Engineer: The target is the EfeO-type cupredoxin-like domain-containing protein of Mycolicibacterium psychrotolerans: MNKSGSFWAAVCLVATAATACGWASTSGTAGADAATVTIASMHYGPPVTVPPGARIAVTNNDSVEHSVTSDAANAFTVDVDGNQQGAFTAPSAPGEYTFHCKYHPAMHGTLIVK

The starting antibody Fv, numbered sequentially along its heavy (H:) and light (L:) chains, is: VH: DVQLKQSGPGLVQPSQSLSITCTVSGFSLTDNRVHWVRQSPGKGLEWLGVIKEKGNTKYNAAFISRLTISKDNSKSQVFFKMNSLQANDTGIYYCGRESDTSAIDYWGQGTSVTVSS VL: DIQMTQTTSSLSASLGDRVTISCRASQDILNALNWYQQKPDGTVKLLIYYASKLASGVPSRFSGSGSGTDYSLTISNLEQEDIATYFCQQSFSSSWTFGGGTKLEIK

Folding the sequences together gives this model.
């Protein structure tokens, strides 16, 4: 139990209006995020495709902490507590970026930047 | 060059508080997590809690009512405070850095704590 | 909580021996398993992470194996400096737990 007080975490999943301010996206963007990585049952789900520099939401539906950590050194990393939300920024260089969970090394995912 | 140096040994009277400072070097507290683990004759190694990069904490449920972990990023210090100590809290208390692979890759030297009964 | 069990609490072996220390988790921990060495003076260091990966600076005579619920630490060619207590620890859950430890002595 965390001693930082009330833990009624607001759902950080972005369901806000799509921003028209300079976002270049080939998919239907909802709110500020170009895509969502949804973690459930120790899996990241299918690959997501985003433009360079896009903001990517992470929804952790598991009760344990997970991370989205690039296999390539220092490209991106975000930790998301159980049943919480997070976000990270896609690399600026186009390419295929594999990632893993630093807490559960058997979990693998793929981010496509184009 | 990674080091964690803990404050010296402590003798604590029953029902009093234990305070330990873990001073770190060779890494930043804004980018790294620090754990606390104790070793006691009755229970071996016990994980007590962690302070994360943004200052949020998670505690072992058995200790949450009396344990506070905090830090000062600019001083490279992590603070451990546990209230209401009893004789079975006697043991060695360690701070440690969480590696990128979810292990404690560097440990402090340990602080020996005796709670006289 | 995930319980970590080291059924052997102490072990005697001779210099040069090959020693295996076992650790069992109460559920599948998907190789989120660390091994630590605690010297008699209280100094602790990481030996193995992710069940089988050797930590920096650790001699190659140490190795880790296993999967699922069953894990092992092996020390080949035992040396005097290997006198220590060895602990397994799971990092699968947000509440870390340790095995009870296996004290290794030289006979």
């Amino acid at each position: 139990m965390n001693k930082s007080g009330s833990f009624w975490a607001a759902v950080c999943l972005v369901a806000t209006a799509a921003t028209a301010c300079g976002w270049a996206s080939t998919s239907g963007t909802a709110g500020a995020d170009a895509a969502t990585v949804t973690i459930a049952s120790m899996h990241y789900g299918p690959p997501v495709t985003v433009p360079p520099g896009a903001r990517i939401a992470v929804t952790n539906n598991d009760s344990v902490e997970h991370s989205v950590t690039s296999d390539a050194a220092n490209a991106f990393t975000v930790d998301v507590d159980g049943n919480q939300q997070g976000a990270f920024t896609a690399p600026s260089a186009p390419g295929e970026y594999t990632f893993h969970c630093k807490y559960h090394p058997a979990m693998h995912g793929t981010l496509i930047v184009k | 060059d990674v080091q964690l140096k803990q404050s010296g040994p402590g003798l604590v009277q029953p029902s009093q508080s234990l305070s330990i400072t873990c001073t770190v070097s060779g890494f930043s507290l804004t980018d790294n997590r620090v754990h606390w683990v104790r070793q006691s004759p009755g229970k071996g190694l016990e994980w007590l809690g962690v302070i994360k990069e943004k200052g949020n904490t998670k505690y072992n449920a058995a200790f949450i009512s009396r344990l506070t972990i905090s830090k000062d990023n600019s001083k490279s210090q992590v603070f451990f405070k546990m209230n209401s100590l009893q004789a079975n809290d006697t043991g060695i208390y360690y701070c440690g850095r969480e590696s990128d692979t979810s292990a404690i890759d560097y440990w402090g030297q340990g602080t020996s704590v005796t709670v006289s009964s | 909580d995930i319980q970590m069990t080291q059924t052997t609490s102490s072990l005697s072996a001779s210099l040069g021996d090959r020693v295996t220390i076992s650790c069992r988790a109460s559920q599948d921990i998907l190789n989120a398993l660390n091994w630590y060495q605690q010297k008699p003076d209280g100094t602790v260091k990481l030996l193995i992470y992710y069940a089988s990966k050797l930590a920096s600076g650790v001699p190659s005579r140490f190795s880790g194996s296993g999967s699922g619920t069953d894990y092992s630490l092996t020390i080949s060619n035992l040396e005097q400096e290997d006198i220590a207590t060895y602990f397994c620890q799971q990092s699968f859950s947000s509440s870390w737990t340790f095995g009870g430890g296996t004290k290794l002595e030289i006979k």

Analyst: All structures and binding changes here are computed, and none is confirmed by measurement.

Engineer: Is it true that H:Y59D with L:Y50Q binds more poorly than the start?

Analyst: No, predicted binding is comparable, so the start remains the incumbent. Position H:59 makes no steady contact either way. In CDR-L2, glutamine still rests on target Pro105 but loses the tyrosine's hydrogen bond to the target Lys102 backbone, which may therefore be dispensable.

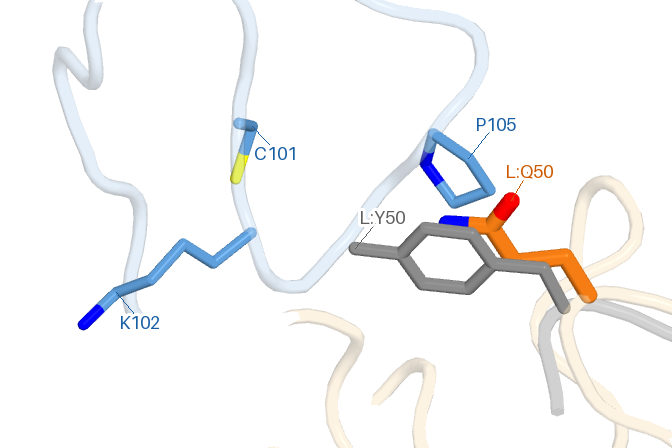
L:Y50Q near target Lys102 and Pro105, with the old side chain gray, the new one orange and target residues blue. Here and below, any dashes link polar atoms that lie close in one sampled model; the description keeps to bonds found in a majority of the models.

Engineer: Should I expect H:S102D, L:Y50W and L:S93E to boost binding?

Analyst: No, expect a steep decline, with no reliable pose to explain it. Acids replace serines beside target Tyr103 and Val64, and a bulkier ring replaces L:Tyr50. Burying charge or crowding could be responsible.

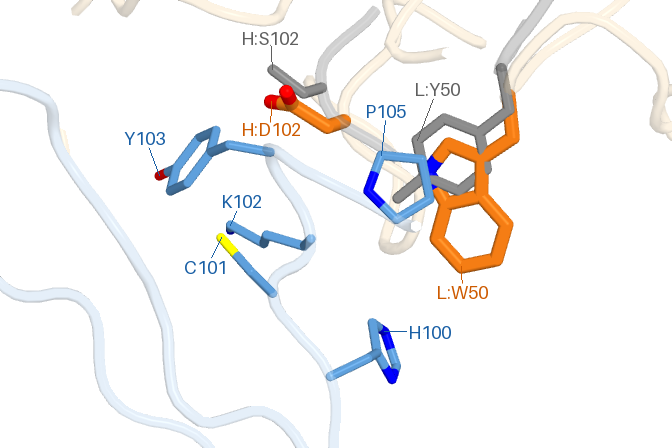
L:Y50W and H:S102D near target Lys102, Tyr103 and Pro105.

Engineer: Are L:L30I and L:F92L likely to hurt the interaction?

Analyst: Yes, probably badly, and the model cannot place this variant confidently. L:Leu30 only grazes the target, whereas L:Phe92 in CDR-L3 lies against target Met42 and His104. Losing that flat ring is the likelier cause.

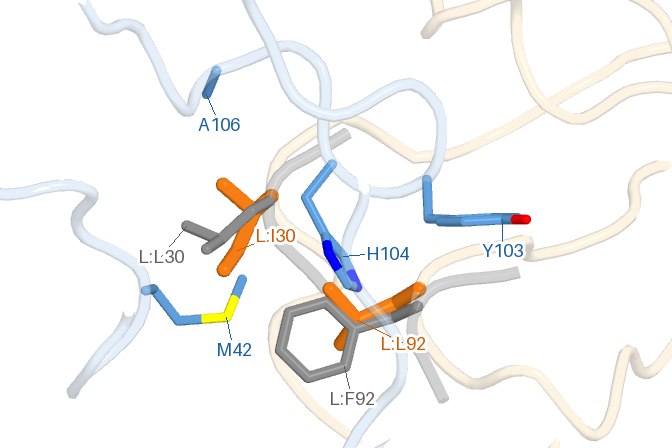
L:F92L and L:L30I near target Met42 and His104.

Engineer: Characterise the outcome of H:D100Q, L:S52N and L:W96Y.

Analyst: Improved predicted binding, making this the incumbent. In CDR-H3, H:Gln100 brushes target Thr69 and Thr77 as well as Lys102, which the aspartate already grazed. L:Tyr96 just reaches target Tyr103, and L:Asn52 has no steady contact. H:Glu98 gains a salt bridge to target Lys102 and a hydrogen bond to Tyr103, though it nears the like-charged Asp79. The benefit may be indirect.

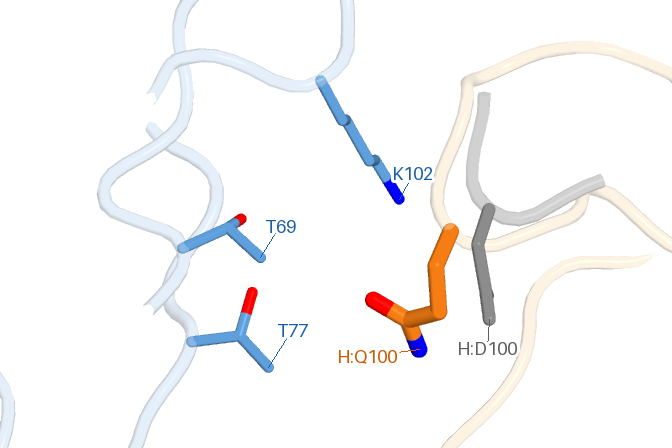
H:D100Q near target Thr69, Thr77 and Lys102.

Engineer: Does a variant with H:R33S, H:S102N and L:L30I bind more poorly than that?

Analyst: Yes, it is predicted to be weaker. Serine in CDR-H1 gives up H:Arg33's salt bridges to target Glu65 and Asp79 and its hydrogen bond to Tyr103. The pose shifts, and H:Asn102's backbone bonds to target Lys102 and Tyr103 apparently cannot compensate. L:Ile30 stays peripheral.

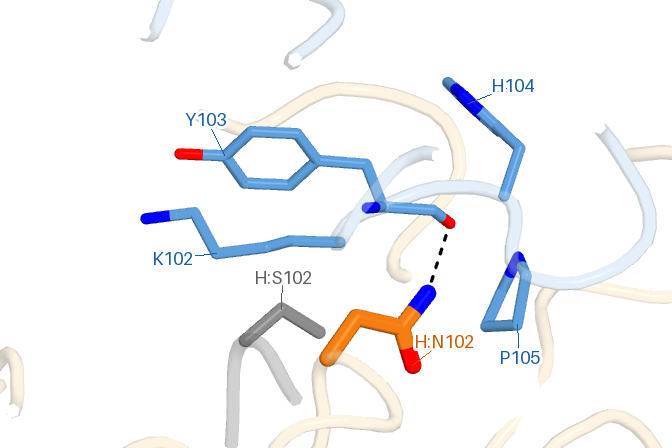
H:S102N near target Lys102 and Tyr103.

Engineer: Should I expect a boost from H:T101A and H:S102R?

Analyst: No, expect a large decline. Alanine drops a faint contact with target Lys102. Arginine packs against that lysine and Tyr103 but lacks the serine's backbone hydrogen bond, and H:Glu98 loses its salt bridge. A positive charge beside a lysine is plausibly unwelcome.

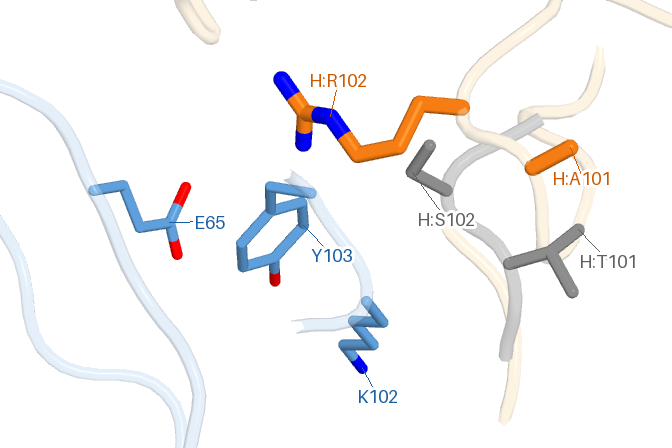
H:S102R and H:T101A near target Lys102 and Tyr103.

Engineer: Would H:T101D, L:S91Q and L:F92W hurt?

Analyst: No, the interaction probably stays the same, and so does the incumbent. Tryptophan preserves the phenylalanine's contacts and adds target Val64, suggesting room for a larger ring. L:Gln91 bonds to the target Lys102 backbone and H:Asp101 grazes that residue, while H:Glu98 stops packing on target Tyr103.

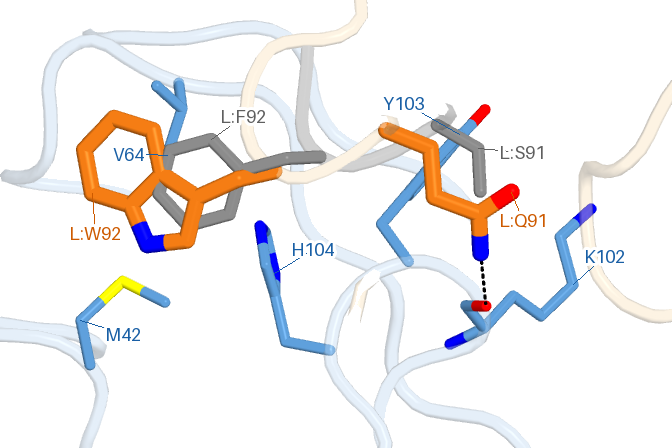
L:F92W and L:S91Q near target Met42, Val64, Lys102 and His104.

Engineer: Characterise the outcome of L:S91D, L:F92Y and L:Y96A.

Analyst: Severely impaired binding, by prediction. L:Tyr92 packs on target Met42 and Val64 but no longer on His104. L:Asp91 puts a charge near target Tyr103, while L:Ala96 withdraws from it and H:Glu98 loses its hold there. The surroundings of that target ring seem disrupted.

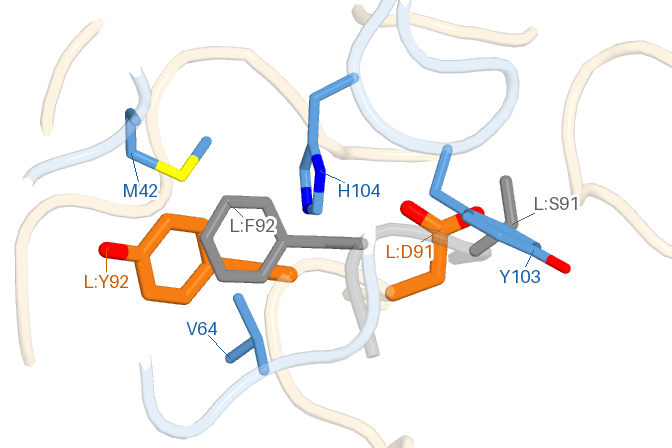
L:F92Y and L:S91D near target Met42, Val64, Tyr103 and His104.

Engineer: Is it true that H:S102T, L:S93T and L:S95T weaken binding?

Analyst: No, it is predicted to strengthen, and this becomes the incumbent. H:Thr102 trades the serine's hydrogen bond for packing on target Lys102 and keeps Tyr103, so its extra methyl may fill a small gap. L:Thr93 grazes target Val64, and L:Thr95 has no steady contact. Elsewhere H:Lys58 gains salt bridges to target Glu65 and Asp81, and L:Ser94 settles against Tyr103, though H:Glu98 loses its bridge. No single substitution can take the credit.

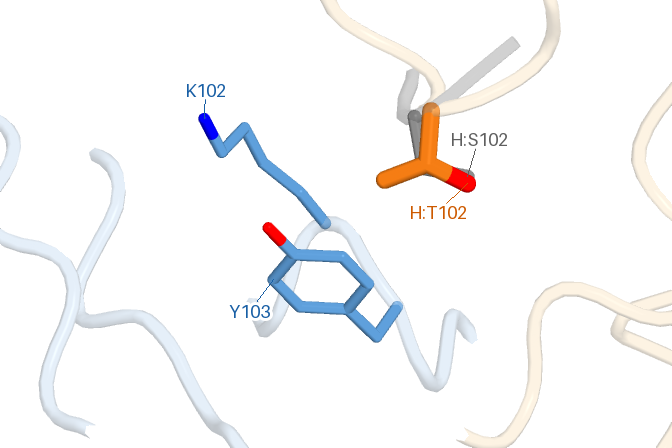
H:S102T near target Lys102 and Tyr103.

Engineer: Should L:Y50K and L:F92Y boost binding?

Analyst: No, expect a sharp drop. L:Lys50 keeps target Pro105 but loses the bond to the Lys102 backbone. Glutamine lost it too without evident harm, so the added charge is more suspect. L:Tyr92 retains the phenylalanine's contacts, although its hydroxyl could carry a hidden cost.

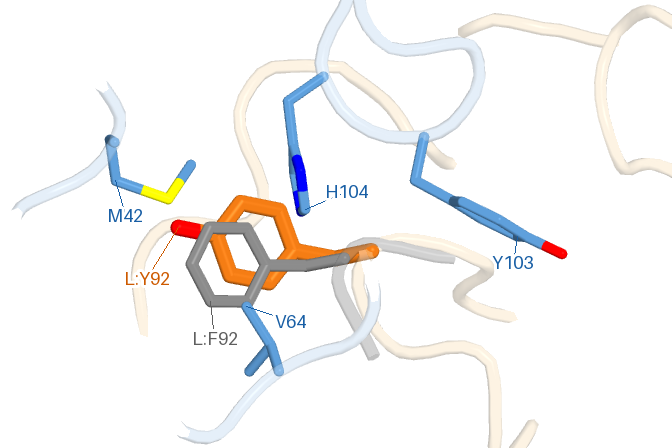
L:F92Y near target Met42 and His104.

Engineer: Are H:R33H, H:E98R and L:T93S likely to hurt?

Analyst: Yes, the predicted loss is large. Histidine forms none of H:Arg33's salt bridges, and H:Arg98 presses a positive charge against target Lys102, which probably repels it. L:Ser93 loses its slight touch on target Val64, and the pose shifts.

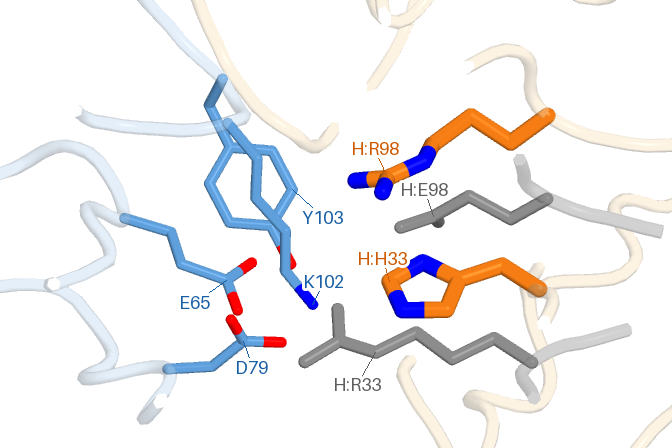
H:R33H and H:E98R near target Glu65, Asp79 and Lys102.

Engineer: Characterise the outcome of H:R33H, L:S91V and L:F92N.

Analyst: Greatly impaired predicted binding, in a shifted pose. H:His33 manages only a hydrogen bond to target Asp79. L:Asn92 bonds to target His104 but gives up the ring's packing there and on Met42. L:Val91, like the serine, only skims target Tyr103. Two anchors seem to weaken together.

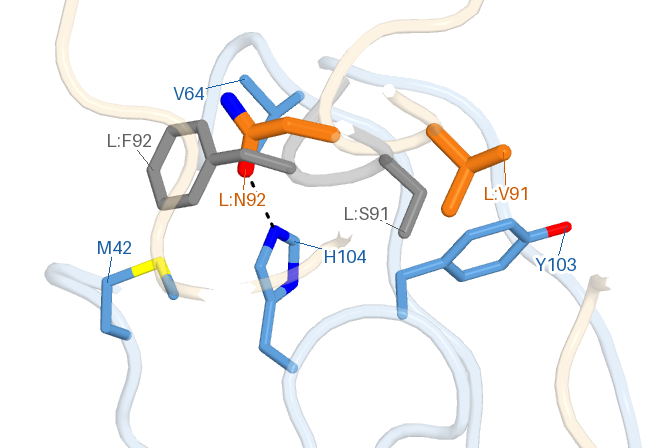
L:F92N and L:S91V near target Met42, Tyr103 and His104.

Engineer: Do H:K58Y, H:T102I and L:F92Y bind more poorly than the incumbent?

Analyst: Yes, far more poorly in the prediction. H:Ile102 and L:Tyr92 keep their predecessors' contacts. In CDR-H2, however, H:Tyr58 forfeits the salt bridges to target Glu65 and Asp81, and L:Ser94 lets go of Glu65 and Tyr103. Leaving those acids less well partnered is a likely cause.

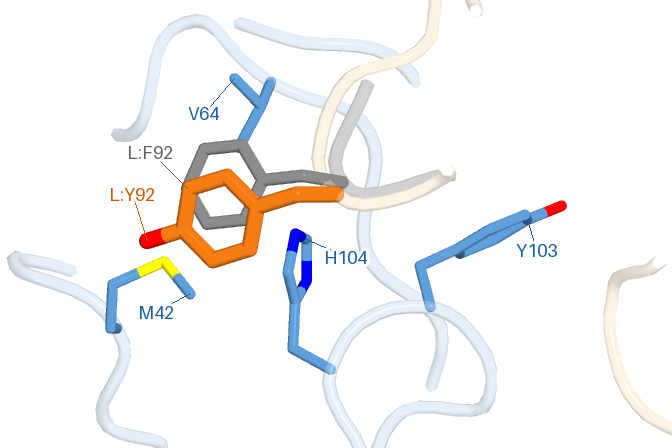
L:F92Y near target Met42 and His104.

Engineer: Should I expect a boost from H:T102W and L:L30N?

Analyst: No, expect a major decline. Tryptophan bonds to the target Lys102 backbone and reaches Pro105, but leaves Tyr103. The pose shifts and H:Arg33 loses target Glu65, as though the ring were too bulky. L:Asn30 drops the leucine's faint contacts with target Met42 and Pro105.

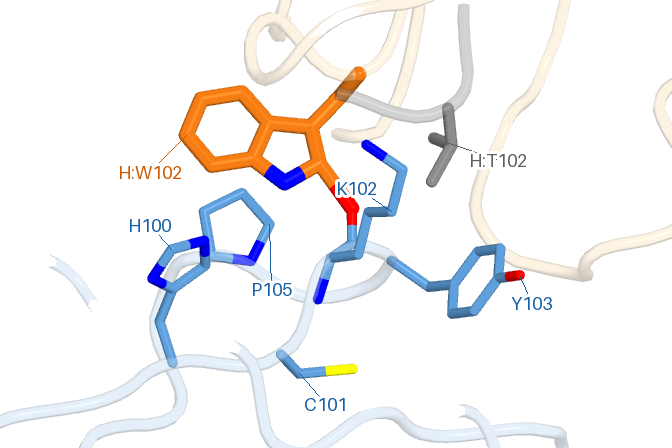
H:T102W near target Lys102, Tyr103 and Pro105.

Engineer: Would H:K52S, H:Q100P and H:T102E hurt the interaction?

Analyst: Yes, probably severely, and no dependable pose emerges. Serine cannot replace H:Lys52's salt bridges to target Glu65 and Asp81. Proline may distort CDR-H3, and glutamate brings charge to a packing position, but these are inferences.

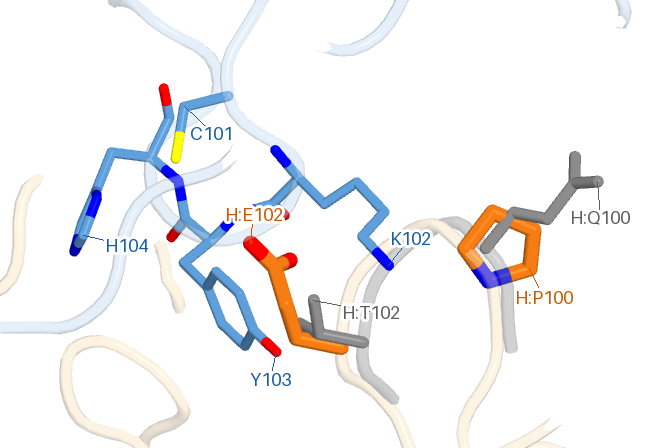
H:T102E and H:Q100P near target Lys102 and Tyr103, with the variant laid onto the earlier pose.

Engineer: Characterise the outcome of H:K52W, H:Q100M and H:T102F.

Analyst: Heavily impaired predicted binding, again without a trustworthy pose. The same lysine is lost, methionine replaces a glutamine that grazed target Lys102, and a ring replaces the compact threonine. Lost charge pairing and crowding are both plausible.

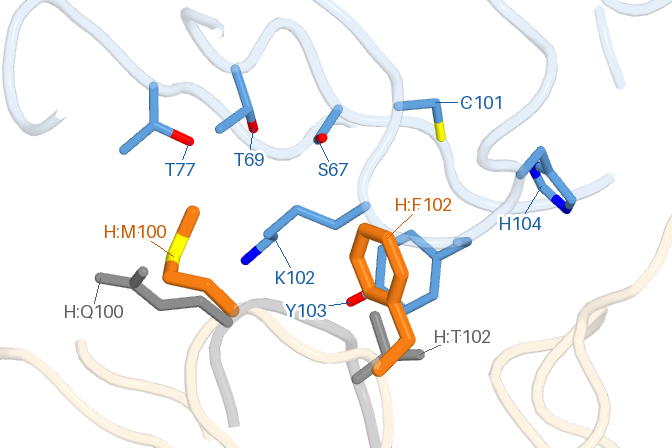
H:T102F and H:Q100M near target Thr77, Lys102 and Tyr103, with the variant laid onto the earlier pose.

Engineer: Is it true that H:R33Y with H:E53P binds more poorly?

Analyst: No, it is predicted to bind more strongly and becomes the incumbent. Tyrosine surrenders the arginine's salt bridges but both hydrogen-bonds to and packs against target Asp79 and Lys102, which neither serine nor histidine achieved. Proline removes a negative charge near Asp79. The pose shifts: H:Lys52 switches from target Asp81 to Asp79, H:Glu98 regains Lys102, and H:Gln100 packs on Thr77. Either substitution, or both, could drive the gain.

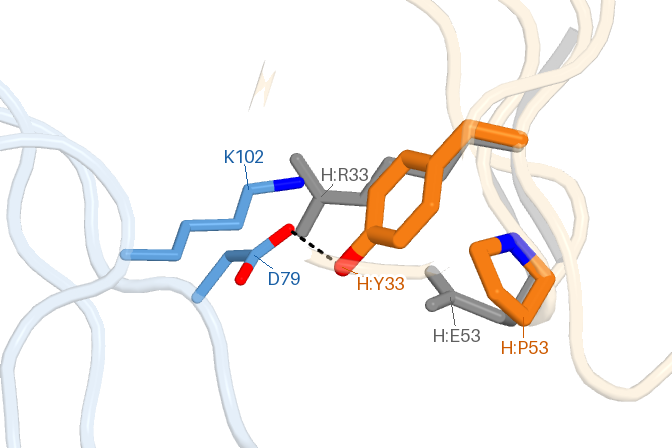
H:R33Y and H:E53P near target Asp79 and Lys102, with the old binder laid onto the new pose.

Engineer: Which design is best overall?

Analyst: That one, predicted to bind far better than the start, with a confidently modelled interface. It carries H:R33Y, H:E53P, H:D100Q, H:S102T, L:S52N, L:S93T, L:S95T and L:W96Y: VH: DVQLKQSGPGLVQPSQSLSITCTVSGFSLTDNYVHWVRQSPGKGLEWLGVIKPKGNTKYNAAFISRLTISKDNSKSQVFFKMNSLQANDTGIYYCGRESQTTAIDYWGQGTSVTVSS VL: DIQMTQTTSSLSASLGDRVTISCRASQDILNALNWYQQKPDGTVKLLIYYANKLASGVPSRFSGSGSGTDYSLTISNLEQEDIATYFCQQSFTSTYTFGGGTKLEIK

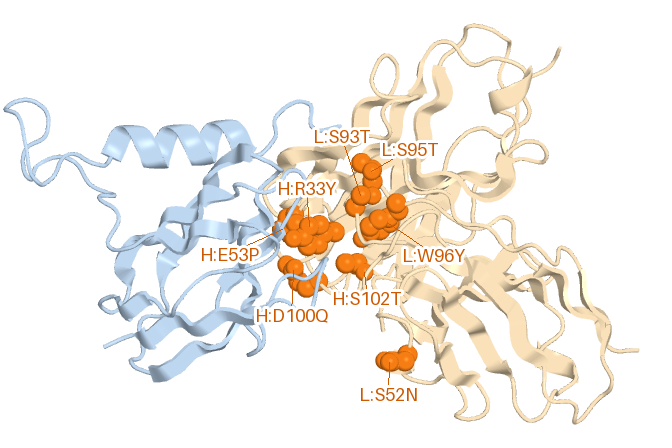
The final complex, with the target pale blue, the binder pale orange and side chains that differ from the start as orange spheres.

Engineer: What does this target want from a binder?

Analyst: The predictions favor lysines at H:52 and H:58 facing target Glu65, Asp79 and Asp81, tyrosine at H:33 spanning Asp79 and Lys102, and glutamate at H:98 pairing with Lys102. They favor compact, neutral threonine at H:102 against target Lys102 and Tyr103, and phenylalanine, or perhaps tryptophan, at L:92 over Met42 and His104. L:Tyr50 covers target Pro105, and L:Ser94 holds Glu65 and Tyr103. H:Lys58, H:Tyr59 and nearby framework also meet the target's N-terminus, though no step isolates that contact's value.

They disfavor removing either lysine, adding positive charge near target Lys102, bulk or charge at H:102, and non-aromatic residues at L:92. Every variant with tyrosine at L:92 also fares poorly. Since each step combines substitutions, these single-position preferences remain inferences.